Nanobody variants against a HipA N-terminal subdomain 1 protein

The target is a HipA N-terminal subdomain 1 domain-containing protein from Gammaproteobacteria.

Target sequence: MYRKVNVFLHGIHAGNLIQKDDQYSFQYLPDYVGPEISLSLPVRSEPFISEGMLHPYFSSLAPEGWLRRIYSNQQKIDEKDSLGILIENGDNLLGAIQIKGALDV

Starting nanobody, numbered sequentially along the chain: ELQLVESGGGLVQAGGSLTVSCAASGDTSNIVSMGWSRQAPGKERELVAEIIFFEKIKYADTVKGRFTISRDNAKNTLYLQMNSLKPEDTAMYYCAADTWTGKSEYDHWGQGTQVTVSG

The two are predicted to dock like this:
Amino acid sequence: MYRKVNVFLHGIHAGNLIQKDDQYSFQYLPDYVGPEISLSLPVRSEPFISEGMLHPYFSSLAPEGWLRRIYSNQQKIDEKDSLGILIENGDNLLGAIQIKGALDV
Amino acid sequence: ELQLVESGGGLVQAGGSLTVSCAASGDTSNIVSMGWSRQAPGKERELVAEIIFFEKIKYADTVKGRFTISRDNAKNTLYLQMNSLKPEDTAMYYCAADTWTGKSEYDHWGQGTQVTVSG
Repeated sequence: MYRKVNVFLHGIHAGNLIQKDDQYSFQYLPDYVGPEISLSLPVRSEPFISEGMLHPYFSSLAPEGWLRRIYSNQQKIDEKDSLGILIENGDNLLGAIQIKGALDV
Repeated sequence: ELQLVESGGGLVQAGGSLTVSCAASGDTSNIVSMGWSRQAPGKERELVAEIIFFEKIKYADTVKGRFTISRDNAKNTLYLQMNSLKPEDTAMYYCAADTWTGKSEYDHWGQGTQVTVSG
């Protein structure tokens, strides 16, 4: 499974998040000037790579509990697919983050 | 602009070994992952090896155990070491790159280098 999304902070394109199978990578744009999106994701040139699951900060943006189950059922997305939930709800995430899919062909 | 140039192809006897190289130049900081694909005449292109996020390596079953992909970050060069070559490995070998700005999984391709394995 391959997904590529743009990550915006306060409406500014801060970086990109890519999934390939169970591998996830977030990287700030090389020319990004602005605050870090999280204390766990300080602005740097190297990517933040995670295996098996989405980075905890991005996972935390998705709803949990009964609301996550509602989104999963209504949008027909696996409850374990945190990135899929973020993509389908990318304009309504917690905080000032927006996620916009790059591969909606 | 990102450019990919393959080299090192040639004629080799069955059971032999060959290494092909791919030099990346230009906007190399845009590269996220790289891989090798091949296409024999009259056949569809087949992805044979890839380095995902420059960490996870995957091989097609048809080459597993015989081919090794590697990268030299200092030289922006991708390698494919091919051992125990068979006539079925005869193909044009293409270097491919996945980029942050691309709209597909592999959006940049080289011109290819021919590998011919004689039995």

All structures and outcomes here are computational predictions, and none has been checked by experiment.

The starting nanobody is the first parent, and E50I in its CDR2 is computed to be unfavorable. Binder E50 forms a salt bridge with target K20, whereas the isoleucine design has no reliable binding pose. An uncharged side chain cannot pair with the lysine, which probably explains the loss. E50 stays.

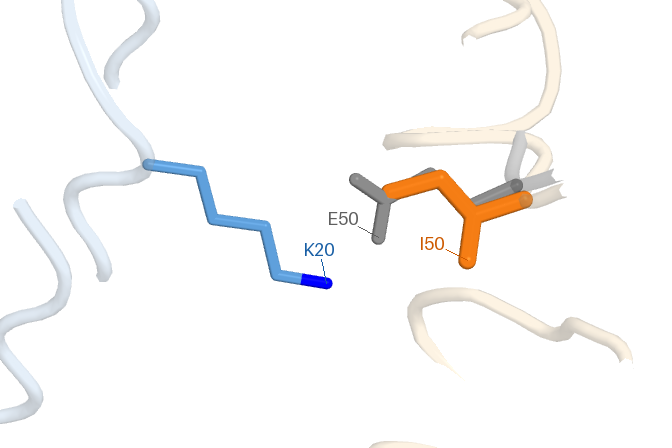
E50I beside target K20, with the old side chain in gray, the new one in orange and target residues in blue. The close-ups each come from a single predicted structure, whose polar contacts are dashed; only those that persist from model to model count as bonds in the text.

E55T in CDR2 and W100Y in CDR3, made together, come out ahead in the prediction. Binder E55 rests against target I49, while T55 only grazes target Q23 and I49. Binder W100 lies against target N16; Y100 keeps that contact, adds a backbone hydrogen bond to N16 and reaches target I18 and Q27. Binder I52 also picks up target Q23. The smaller ring may fit these strands better, but neither substitution is tested alone. This design becomes the parent.

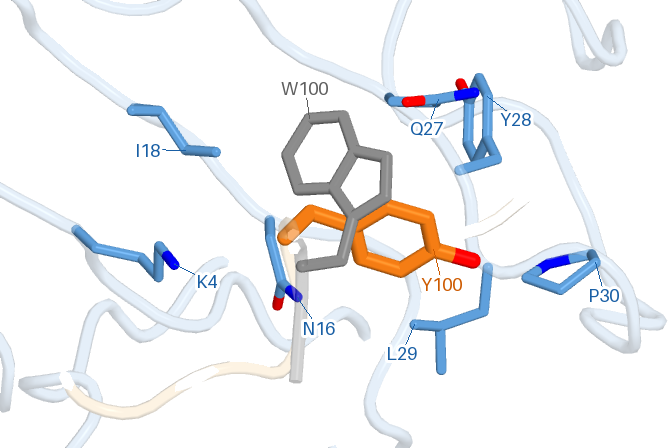
W100Y among target residues including N16, I18 and Q27.

With K58Y in CDR2, the nanobody is predicted to bind much more weakly. Binder K58 pairs with D21 in a target loop, and the tyrosine design cannot be placed with confidence. The loop likely needs a positive partner here, which a neutral ring cannot supply. The parent keeps K58.

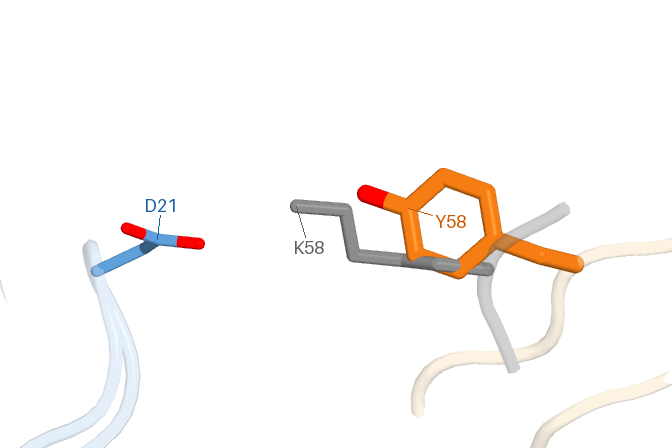
K58Y next to target D21.

Combining G102N and E105Y in CDR3 is computed to be strongly unfavorable. In the parent, G102 makes a backbone hydrogen bond to target K4, while E105 lies against target Y2 and K20 and forms a salt bridge with the latter. No dependable pose emerges for the new design. Either the lost charge or the lost glycine flexibility could be responsible, and both substitutions are dropped.

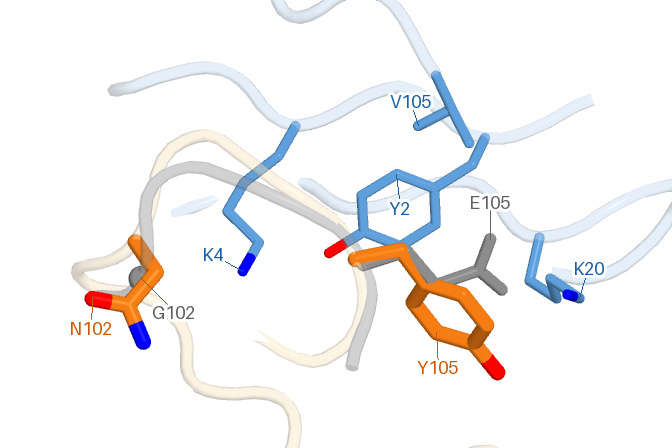
G102N and E105Y with target Y2, K4, K20 and V105.

F53Y in CDR2 comes out far behind in the prediction. Binder F53 sits on a patch formed by target I18, Q23, Y24, S25 and I49. Tyrosine adds only a hydroxyl, yet leaves the binding mode uncertain. The patch may lack room for that group, or bury it without a hydrogen-bond partner. F53 is retained.

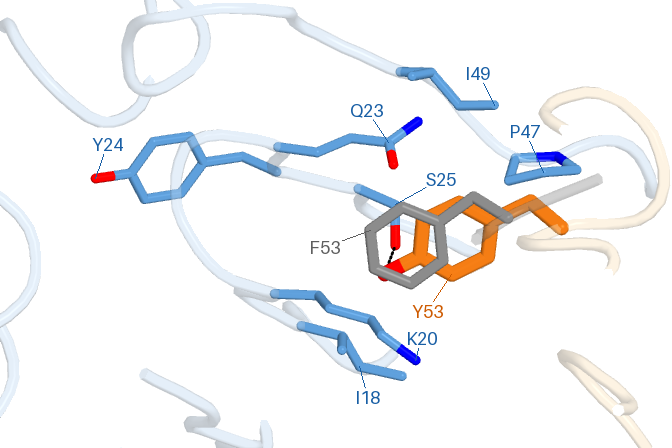
F53Y at the target patch that includes I18, Q23, Y24, S25 and I49.

The E105M design is predicted to bind more weakly than the parent and is set aside. Methionine is long and flexible enough that it might mimic the glutamate's packing against target Y2 and K20, but it cannot make the salt bridge to K20. Its own contacts are unresolved, so the missing charge is only the likeliest cause.

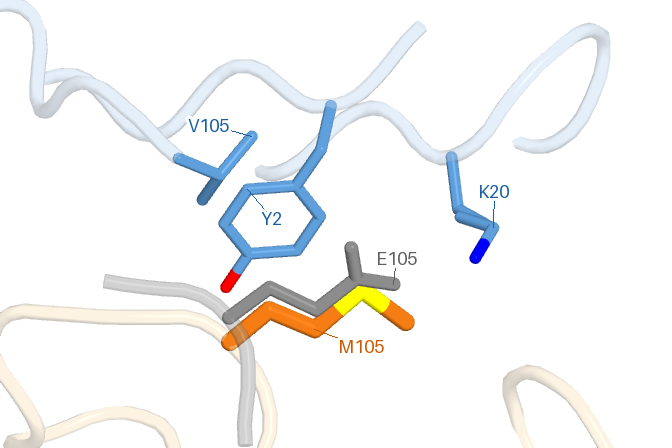
E105M near target Y2, K20 and V105.

E105L, at the same position, is computed to be very unfavorable, and its complex cannot be modelled reliably. Leucine also gives up the salt bridge to target K20, and its branched shape may fit beside target Y2 less easily than methionine does. Every neutral replacement so far is consistent with a need for negative charge, and E105 stays.

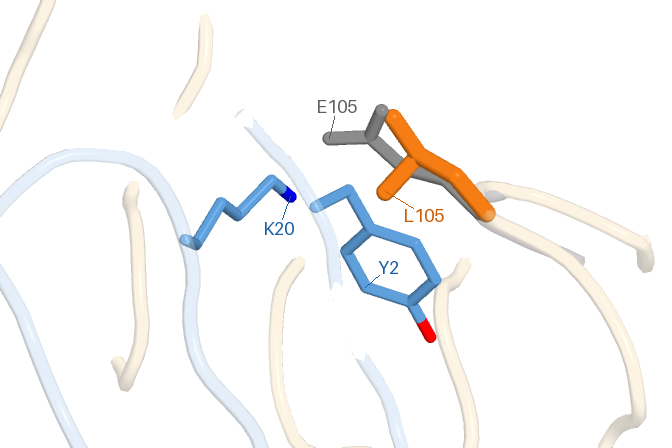
E105L beside target Y2 and K20.

T101R in CDR3 comes out about level with the parent in the prediction. Binder T101 has no consistent target contact, while R101 forms a salt bridge with target D31. Binder K103 also gains packing and a backbone-to-backbone hydrogen bond with target D104, and binder I52 loses target Q23. The added contacts bring no net benefit, perhaps because a peripheral salt bridge barely repays the cost of ordering and desolvating an arginine. The substitution is not kept.

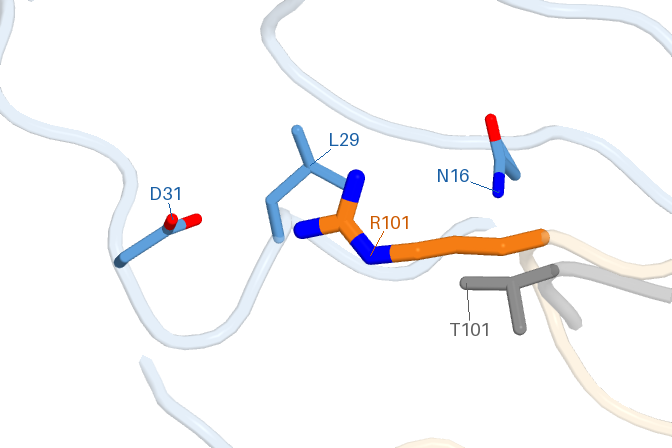
T101R with target N16, L29 and D31.

T99S in CDR3 is computed to be roughly neutral. Both residues make the same backbone hydrogen bond to target K4, which suggests that the main chain does the work and the threonine methyl adds little. The parent keeps T99.

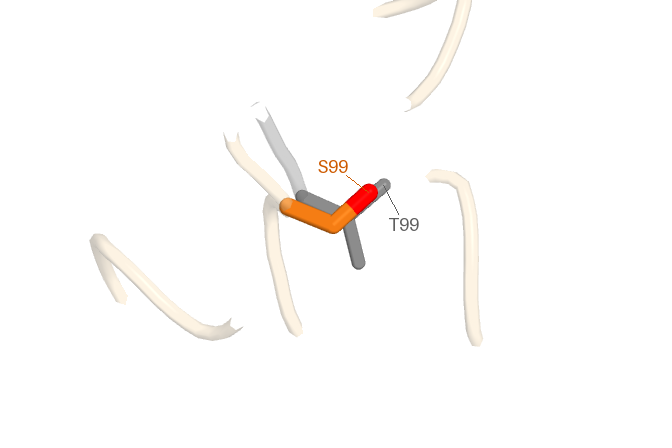
T99S, with no target residue near enough to be drawn.

A design carrying F53M in CDR2 and S104N in CDR3 is predicted to bind far more weakly. In the parent, F53 covers the patch between target I18 and I49, while S104 only brushes target Y2 and K4. The new design has no trustworthy pose. Losing the flat ring is a plausible cause, but its effect cannot be separated from that of the asparagine. Neither substitution is carried forward.

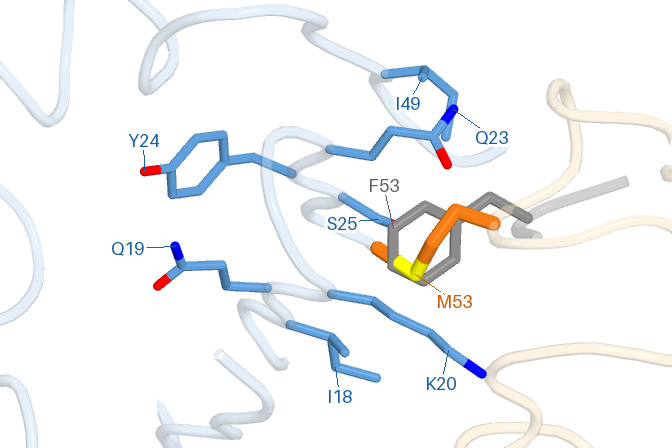
F53M among target residues including I18, Q23, Y24, S25 and I49.

K56Y in CDR2 leaves predicted binding about unchanged. Binder K56 forms salt bridges with target D22 and E51 and leans on target Q23; tyrosine keeps only the Q23 contact. These charge pairs therefore seem more dispensable than the one made by binder K58, although the ring may offer some compensation. K56 remains in the parent.

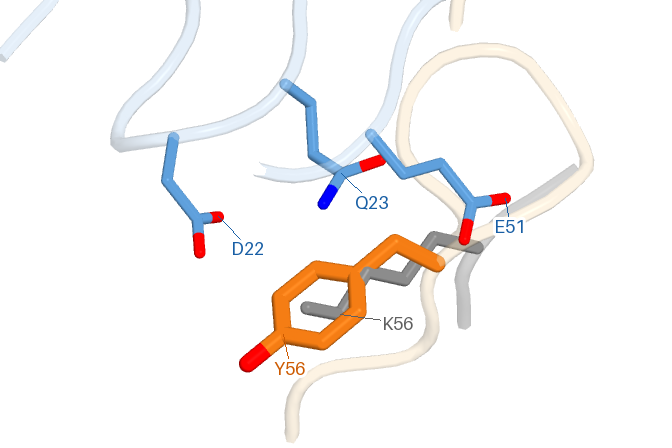
K56Y with target D22, Q23 and E51.

S104R comes out behind in the prediction and is not kept. The binder's small serine makes only glancing contact with target Y2 and K4, and the arginine design has no well-defined pose. A long, positive side chain may be crowded here, or repelled by a surface that already carries target K4 and K20.

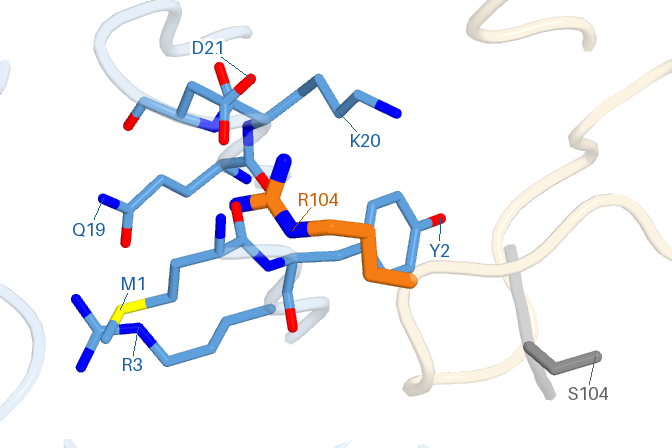
S104R overlaid on the parent's pose, with target residues including Y2, R3, K20 and D21.

F53G is computed to be highly unfavorable. Glycine removes the whole side chain that covers target I18, Q23, Y24, S25 and I49, and no convincing alternative pose appears. Together with the tyrosine and methionine designs, this suggests that the patch needs a nonpolar ring of just this shape. The parent again keeps F53.

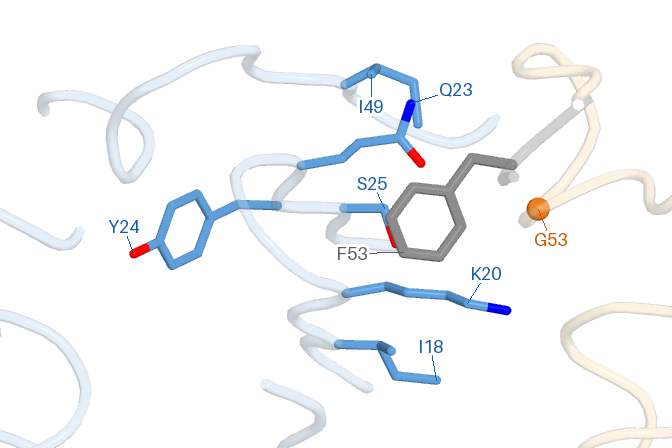
F53G with target I18, K20, Q23, Y24, S25 and I49.

With G102P, predicted binding is much weaker. The parent's glycine makes a backbone hydrogen bond to target K4, while the proline design's contacts cannot be assigned. Proline restricts the main chain and has no amide hydrogen. As the earlier design containing G102N also suggests, CDR3 may need a conformation or a close approach that glycine best allows. G102 stays.

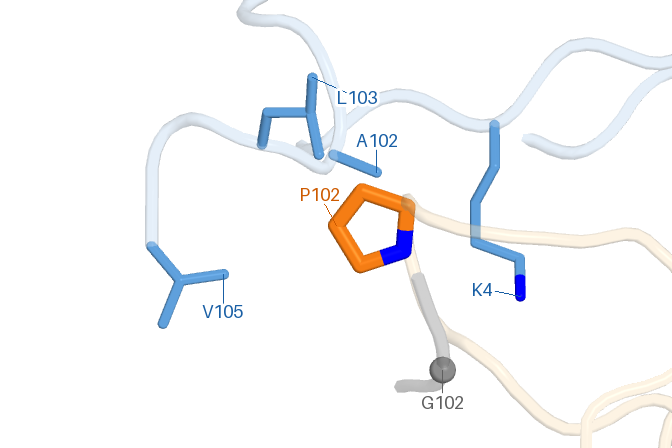
G102P overlaid on the parent's pose, with target K4, A102, L103 and V105.

With Y100F in CDR3, the nanobody is predicted to bind much more tightly. Binder F100 keeps the backbone hydrogen bond to target N16 and the packing against N16 and Q27, and it trades target I18 for G15 and L29. Only the hydroxyl is removed, so the ring probably settles better when it has no polar group to accommodate. This design becomes the parent.

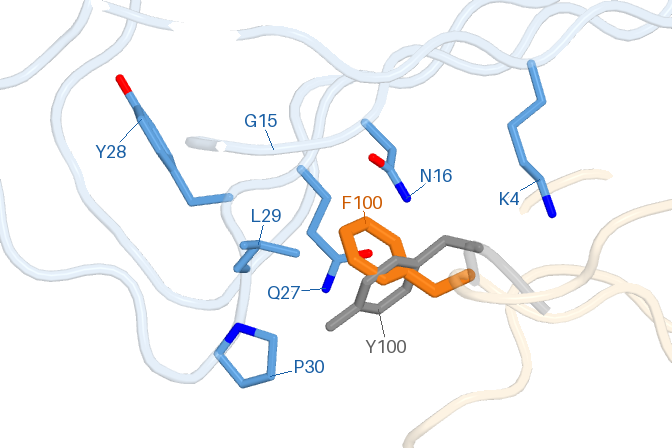
Y100F among target residues including G15, N16, Q27 and L29.

V32A in CDR1 is computed to be favorable. Binder V32 presses against target I18, which alanine hardly reaches. Meanwhile binder F100 gains target I18 and S25 while leaving L29, and binder S29 gains a backbone hydrogen bond to target Q27. Binder K56 loses its salt bridge to target E51, and binder E105 loses its packing against target K20 but keeps that charge pair. The smaller residue seems to make room for the F100 ring. The substitution is kept.

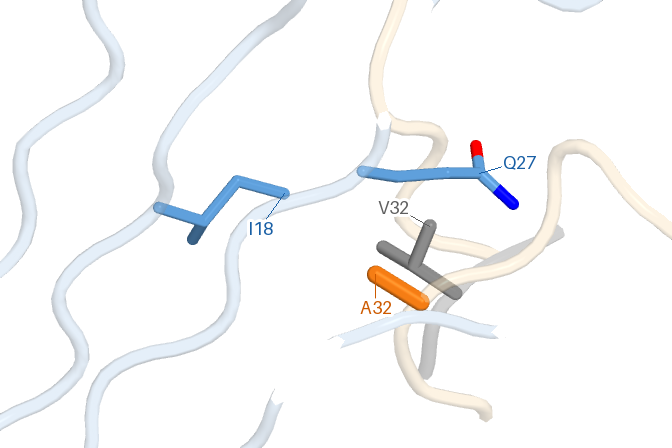
V32A with target I18 and Q27.

The best design overall carries V32A, E55T and W100F relative to the start. It comes out far ahead of the starting nanobody in the prediction, and its interface is modelled with confidence.

Final sequence: ELQLVESGGGLVQAGGSLTVSCAASGDTSNIASMGWSRQAPGKERELVAEIIFFTKIKYADTVKGRFTISRDNAKNTLYLQMNSLKPEDTAMYYCAADTFTGKSEYDHWGQGTQVTVSG

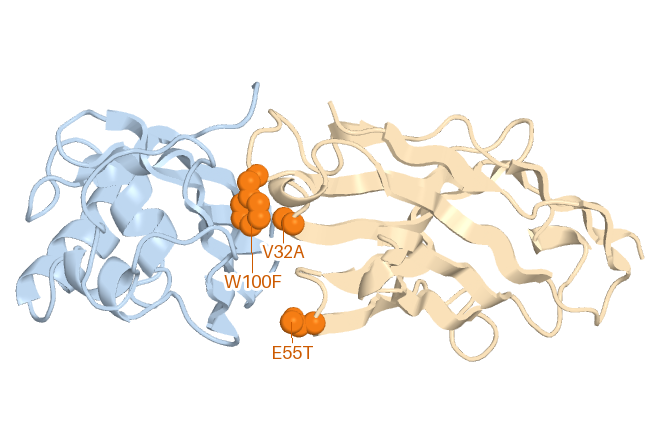
The whole final complex, with the target in pale blue, the binder in pale orange and side chains that differ from the start as orange spheres.

Against this target, the predictions favor nonpolar rings lying on the strands, supported by well-placed charges. Binder F53 covers target I18, K20, Q23 to S25 and I49, while binder F100 covers target N16, I18, S25 to Q27 and P47. Phenylalanine is strongly preferred to tyrosine at both positions, and alanine is preferred to valine at binder position 32. Binder E50 and E105 are best left acidic to pair with target K20, and binder K58 basic to pair with target D21. Target K4 is held by backbone hydrogen bonds involving binder T99, G102 and S104, and by salt bridges from binder D98 and D107, neither of which is varied here.

The predictions tolerate K56Y, T99S and T101R in the binder without rewarding them. They argue against adding a hydroxyl to either ring, removing the F53 ring, neutralizing the partners of target K20 or D21, replacing binder G102, or putting a large positive side chain at binder position 104.